The target was an HTH LytTR-type domain-containing protein from Vagococcus.

Target sequence: MNTYVKVNNHISNATIHFLKNHLYITSHQGYFKGQTISLKCQDIYYVTSTSVFGGKQICFSYENTYYTLYTQGLGMADYFERHLGL

Starting nanobody, numbered sequentially along the chain: QVQLVESGGGSVQAGGSLRLSCAASGVIFRIYQMGWFRQAPGKQREFVAAINLRLGWTYYADSVKGRFTITRDNAKNTMYLQMDSLKPEDTAVYYCNALARTPSGDSAEYWGQGTQVTVSS

Predicted complex (target, then binder):
Amino acid sequence: MNTYVKVNNHISNATIHFLKNHLYITSHQGYFKGQTISLKCQDIYYVTSTSVFGGKQICFSYENTYYTLYTQGLGMADYFERHLGL
Amino acid sequence: QVQLVESGGGSVQAGGSLRLSCAASGVIFRIYQMGWFRQAPGKQREFVAAINLRLGWTYYADSVKGRFTITRDNAKNTMYLQMDSLKPEDTAVYYCNALARTPSGDSAEYWGQGTQVTVSS
């Protein structure tokens, strides 16, 4: 599933998927192109979902890093929210 | 209106234990996460612990790992923080926090009024 992700103030297009309680983020552009980040879902905390024009922003913390997942449409938002415990 | 009521605060000597409780009342929206923050005089509020009520996952700040345990009452919107091996550095006002899902699907955040914990050497 492709969308935009913000990590430490850097926005990139990425492939995002959940598998076995892990969140995988693979960036498609920039210095980290092709690199996959793996986050244990049980270590993700302070998850919020907020409506914005045209979609939702799903924000969370993992260790020392703040993440924002930008979504379009209810299907993508539901997928993320369900796996993140909302 | 959602109201969060903390209890169980007080004074204790270093090495002692306290158990904080947070009860949510007036719940209109589904609460999916509860947690604790604390603020000592002259310091910024800091995260202490949280529990995801849908998935049961718990998370702790490094400063309290192994000493504090967060639990929930499965039948109620009530959360507990067991604080063992207390240190003077744990002295703070402890705030209960809750995240709920509004009907529009947005997150709403609620805070309690705080309970004082004082740990003397």

Every structure and every effect on binding described here was computed, and none was measured.

## N52K

Carrying N52K, the binder was predicted to attach about as firmly as the parent sequence. In CDR2, N52 had rested against target G85 and hydrogen-bonded to its backbone. The longer lysine reached the backbone of target C41 and I44 instead, apparently an even trade. The mutation was not kept.

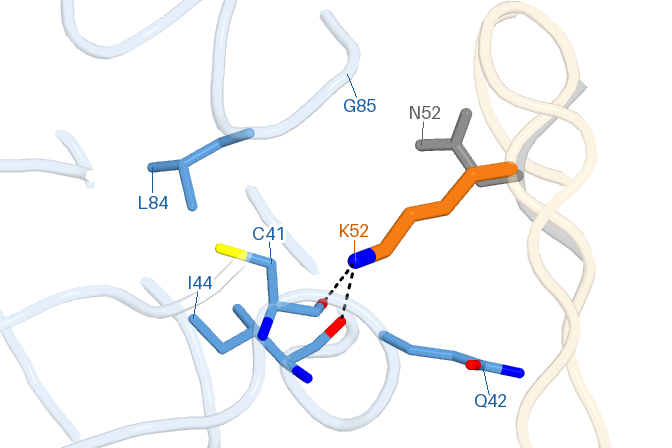
N52K near target C41, I44 and G85, with the old side chain gray, the new one orange and target residues blue. In every panel, a dashed line is a polar contact in that particular model; the discussion ignores those that don't recur across predictions.

## Y32L and Y59S

The Y32L/Y59S variant was a far weaker predicted binder than the parent sequence and was dropped. In CDR1, Y32 had hydrogen-bonded to the backbone of target V47 and leaned on L86, while Y59 in CDR2 had lain against target D43 and Y45. The variant could not be placed reliably on the target, and this pair alone did not reveal which mutation was responsible.

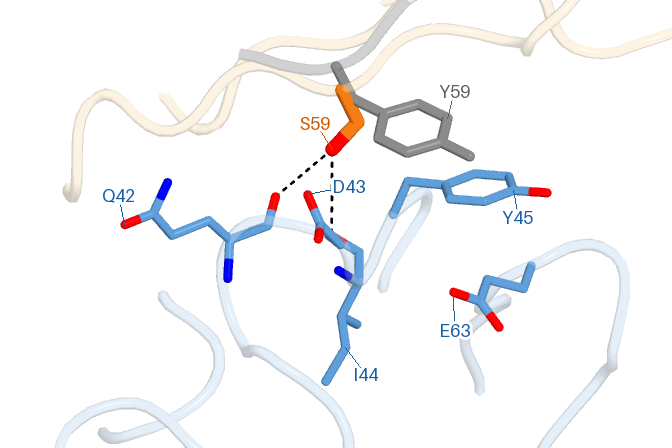
Y59S beside target Q42, D43, I44 and Y45.

## L99F

L99F rendered the binder neither more nor less potent in predicted binding. In CDR3, leucine had touched target Y46, and phenylalanine extended that contact to T48. The larger ring evidently fitted but brought no clear benefit, so L99 stayed.

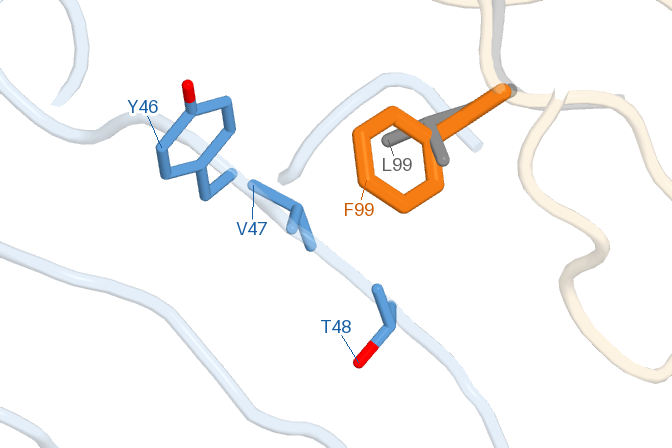
L99F beside target Y46, V47 and T48.

## R30H

Next came R30H, which left predicted binding essentially unaffected. This CDR1 arginine had only grazed target L86, and histidine made no lasting contact. The position probably contributed little, and the parent sequence stood.

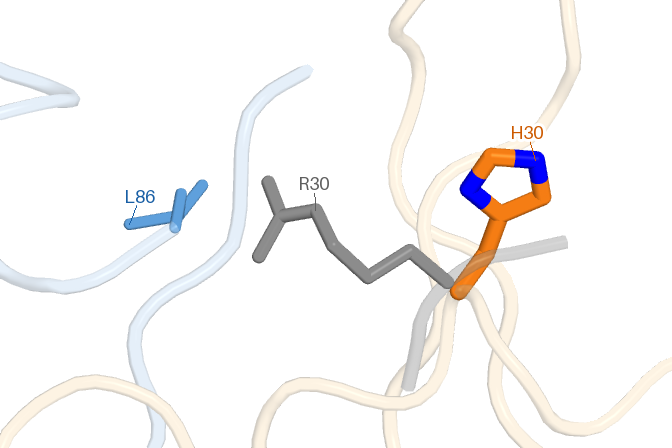
R30H near target L86.

## Y32R and R54S

Against the target, the Y32R/R54S variant was predicted to perform far worse than the parent sequence. Binder R32 still touched target L86 but lacked tyrosine's hydrogen bond to V47. In CDR2, serine at 54 bonded to the backbone of target G85 instead of L86, while binder N52 switched its bond from G85 to L84. Either mutation could have contributed, and neither was kept.

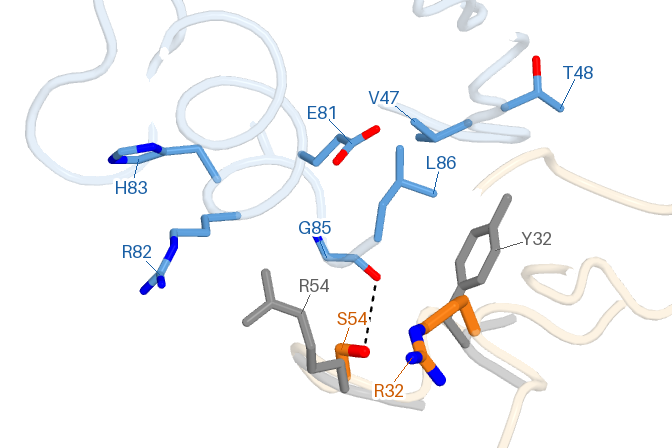
Y32R and R54S near target V47, G85 and L86.

## Y32M and N52L

In models of the complex, the Y32M/N52L variant bound far less favorably than the parent sequence and was discarded. No dependable binding arrangement emerged. Both new side chains were nonpolar, a poor substitute in principle for the hydrogen bonds that binder Y32 and N52 had made to target V47 and G85.

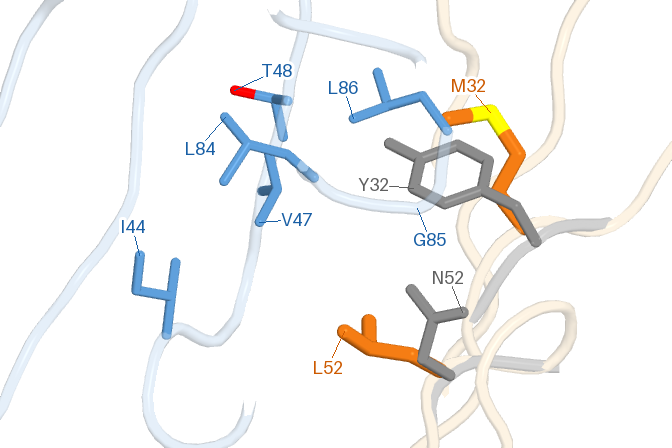
Y32M and N52L laid onto the earlier design's pose, near target V47, G85 and L86.

## R54N

With R54N, the binder was expected to hold the target about as firmly as before. Arginine had contacted target G85 and bonded to the backbone of L86, whereas the shorter asparagine both touched and bonded to G85. A positive charge therefore seemed unnecessary here. R54 remained.

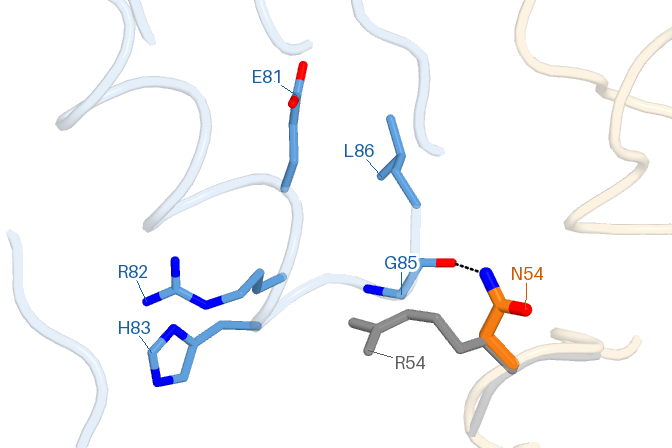
R54N beside target G85 and L86.

## R101K

The R101K variant was much like the parent sequence in predicted binding and was not adopted. In CDR3, R101 had formed a salt bridge with target E81 and touched L86, but also sat near the like charge of K56. Lysine kept only the salt bridge, suggesting that this was the interaction that mattered.

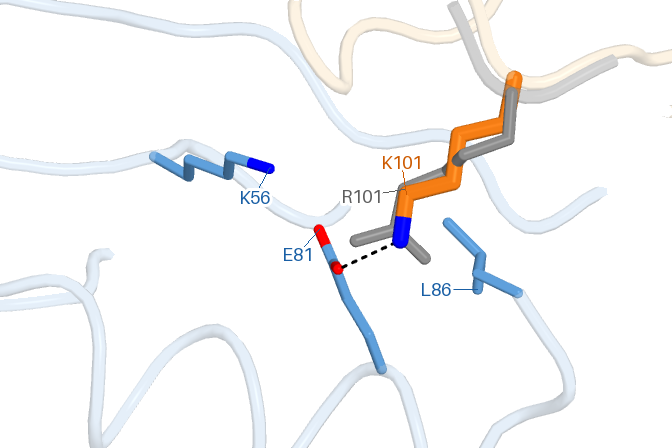
R101K among target K56, E81 and L86.

## G105N and S107V

Together, G105N and S107V rendered the binder far less potent in predicted binding. These CDR3 positions kept their main-chain hydrogen bonds to target K56 and S49, respectively. Valine, however, could not reproduce the serine hydroxyl's bond to the S49 backbone, and binder D106 lost contact with target T50. The missing hydroxyl or the loss of glycine's flexibility might have been the cause. Both mutations were dropped.

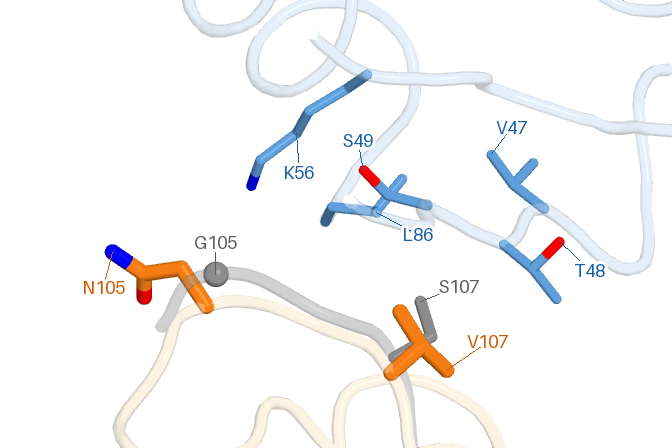
G105N and S107V along target T48, S49 and K56.

## R101Y

When R101Y was examined, predicted binding was diminished, so arginine stayed. Tyrosine hydrogen-bonded to target K56 and E81 and contacted L86, but could not form the salt bridge. Binder D106 also slipped away from target T50. Since lysine had been tolerated, the likely lesson was that target E81 preferred a positive partner.

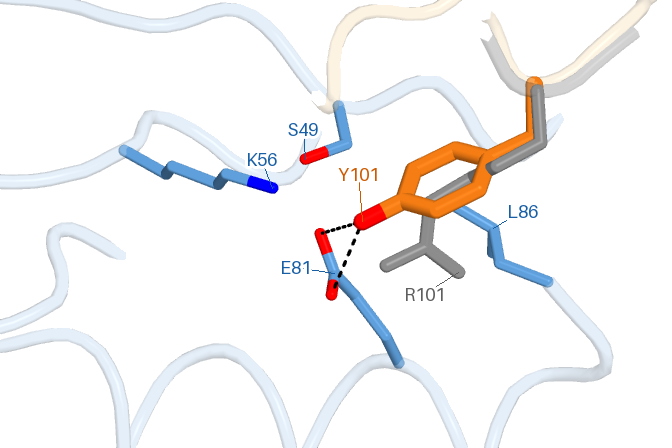
R101Y among target S49, K56, E81 and L86.

## R54K

The R54K variant was predicted to perform on par with the parent sequence. Lysine reproduced arginine's contact with target G85 and its hydrogen bond to the L86 backbone. This conservative swap was not carried forward.

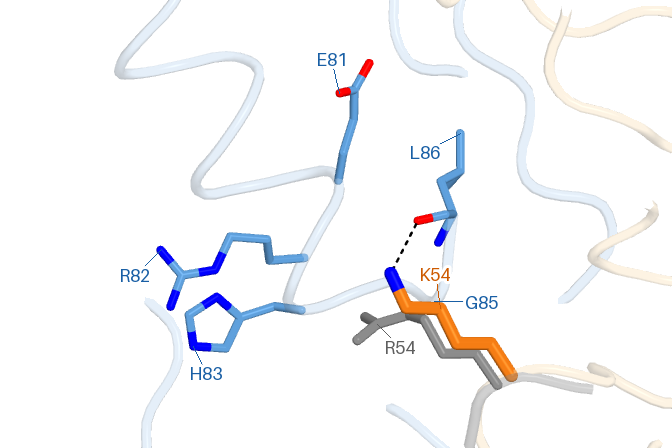
R54K beside target G85 and L86.

## L99W

In the modelled complex, the L99W variant bound less favorably than the parent sequence and was set aside. Like phenylalanine, tryptophan touched target T48 as well as Y46. Binder Q33 and F47 gained contacts, but binder E109 lost its hydrogen bond to target Y46, and binder D106 lost touch with target T50. The bulkier ring may have displaced the rest of CDR3.

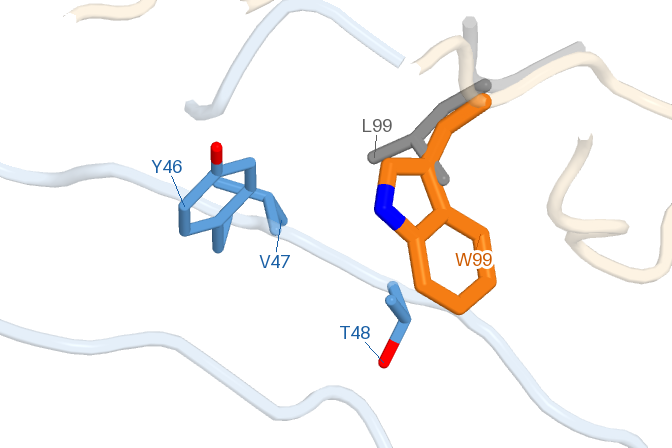
L99W beside target Y46, V47 and T48.

## Y59S

Carrying Y59S alone, the binder was predicted to attach more firmly, and this variant became the parent sequence. Where tyrosine had lain against target D43 and Y45, serine hydrogen-bonded to the backbone of Q42 and I44. Binder Y32 gained contact with target V47, and binder N52 added a bond to target L84. A smaller side chain may have let the surfaces settle together. The result also pointed to Y32L as the likely problem in the earlier pair.

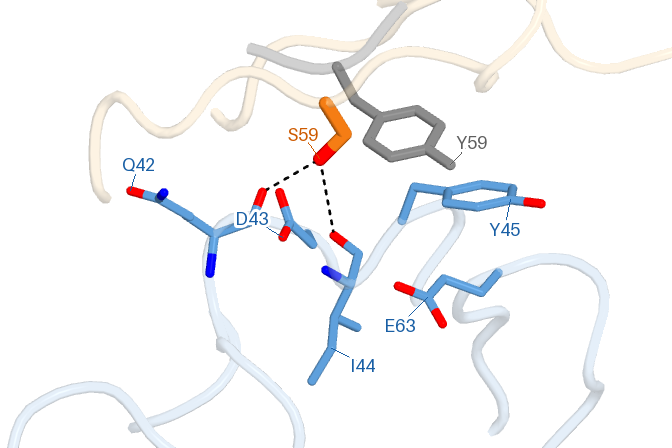
Y59S beside target Q42, D43, I44 and Y45.

## Y32T

The Y32T variant was a weaker predicted binder than the new parent sequence. Threonine still touched target L86 but lost both the contact and the hydrogen bond with V47, and binder N52 lost its bond to target G85. Threonine's hydroxyl presumably could not reach as far as tyrosine's. Y32 was retained.

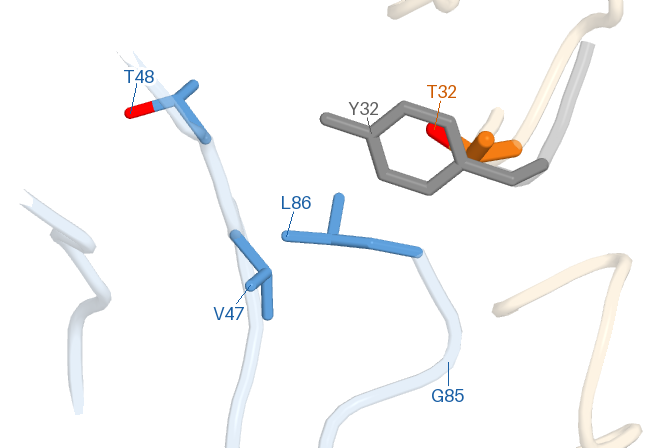
Y32T near target V47, G85 and L86.

## N52R and L55S

N52R with L55S left the binder less potent in predicted binding, and neither was kept. Arginine abandoned target L84 and G85 for the backbone of C41, Q42 and I44. Serine at CDR2 position 55 lost leucine's contact with target G85. Lysine at 52 had made a similar move harmlessly, which cast some suspicion on L55S, although it was never tested alone.

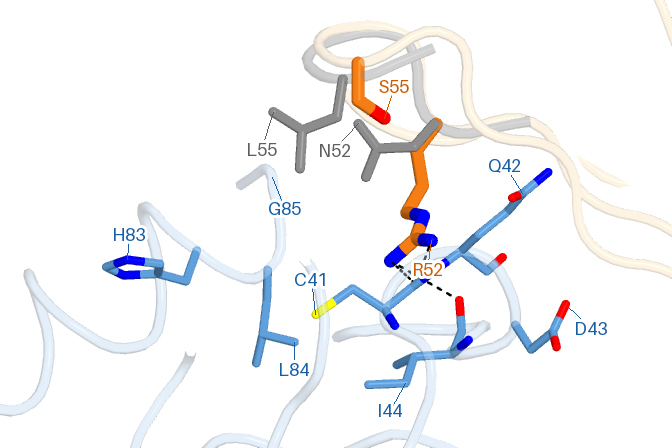
N52R and L55S near target C41, Q42, I44, L84 and G85.

## W57Y and S59A

W57Y and S59A were examined together, and predicted binding was enhanced. In CDR2, tyrosine preserved tryptophan's contacts with target C41 and Q42 and added a hydrogen bond to N21. Alanine gave up serine's hydrogen bonds and nestled against target D43 and Y45, while binder L55 gained contact with target L84. Neither mutation could be credited alone, but small size now seemed the common thread at 59. This variant became the parent sequence.

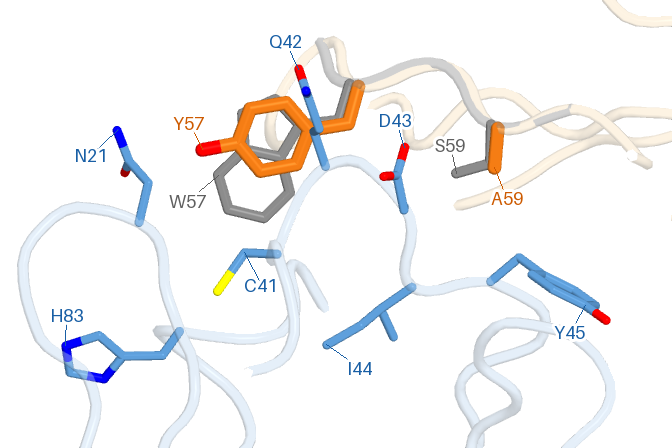
W57Y and S59A near target N21, C41, Q42, D43 and Y45.

## Y32M

The Y32M variant was predicted to perform far worse than the parent sequence and was rejected. No trustworthy placement on the target was found. Methionine lacked the ring and hydroxyl with which tyrosine had engaged target L86 and V47, and this mutation alone might have explained the earlier Y32M/N52L result.

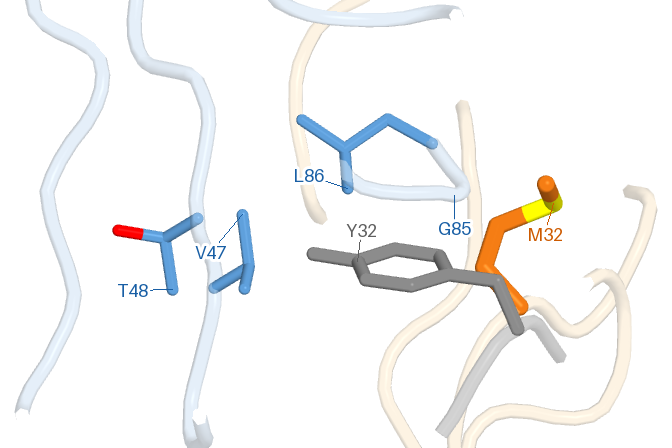
Y32M near target V47, G85 and L86.

## What the target favored

The best design overall carried W57Y and Y59A relative to the start and was predicted to bind better, with a confidently modelled interface.

Final sequence: QVQLVESGGGSVQAGGSLRLSCAASGVIFRIYQMGWFRQAPGKQREFVAAINLRLGYTAYADSVKGRFTITRDNAKNTMYLQMDSLKPEDTAVYYCNALARTPSGDSAEYWGQGTQVTVSS

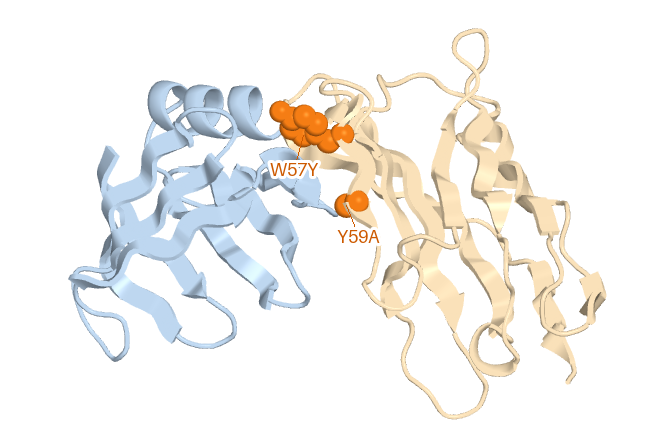
The final complex, with the target pale blue, the binder pale orange and side chains that differ from the start as orange spheres.

The predictions favored tyrosine at binder position 32, spanning target V47 and L86, and every variant that replaced it fared worse. They favored a positive side chain at 101 facing target E81, and a small one at 59, with alanine alongside Y57 the best combination tried. Binder 52 and 54 accepted several polar side chains able to bond to the target backbone, and 99 accepted leucine or phenylalanine.

In the final model, binder Q33, F37, F47 and E109 also held target Y45 and Y46, though these positions were never varied. Binder G105, D106 and S107 ran along the target's strand residues T48, S49, S51 and K56. The predictions argued against tryptophan at 99, tyrosine at 101, and the pairs G105N/S107V and N52R/L55S. Added contacts alone did not guarantee better predicted binding, particularly when an existing hydrogen bond or salt bridge was lost.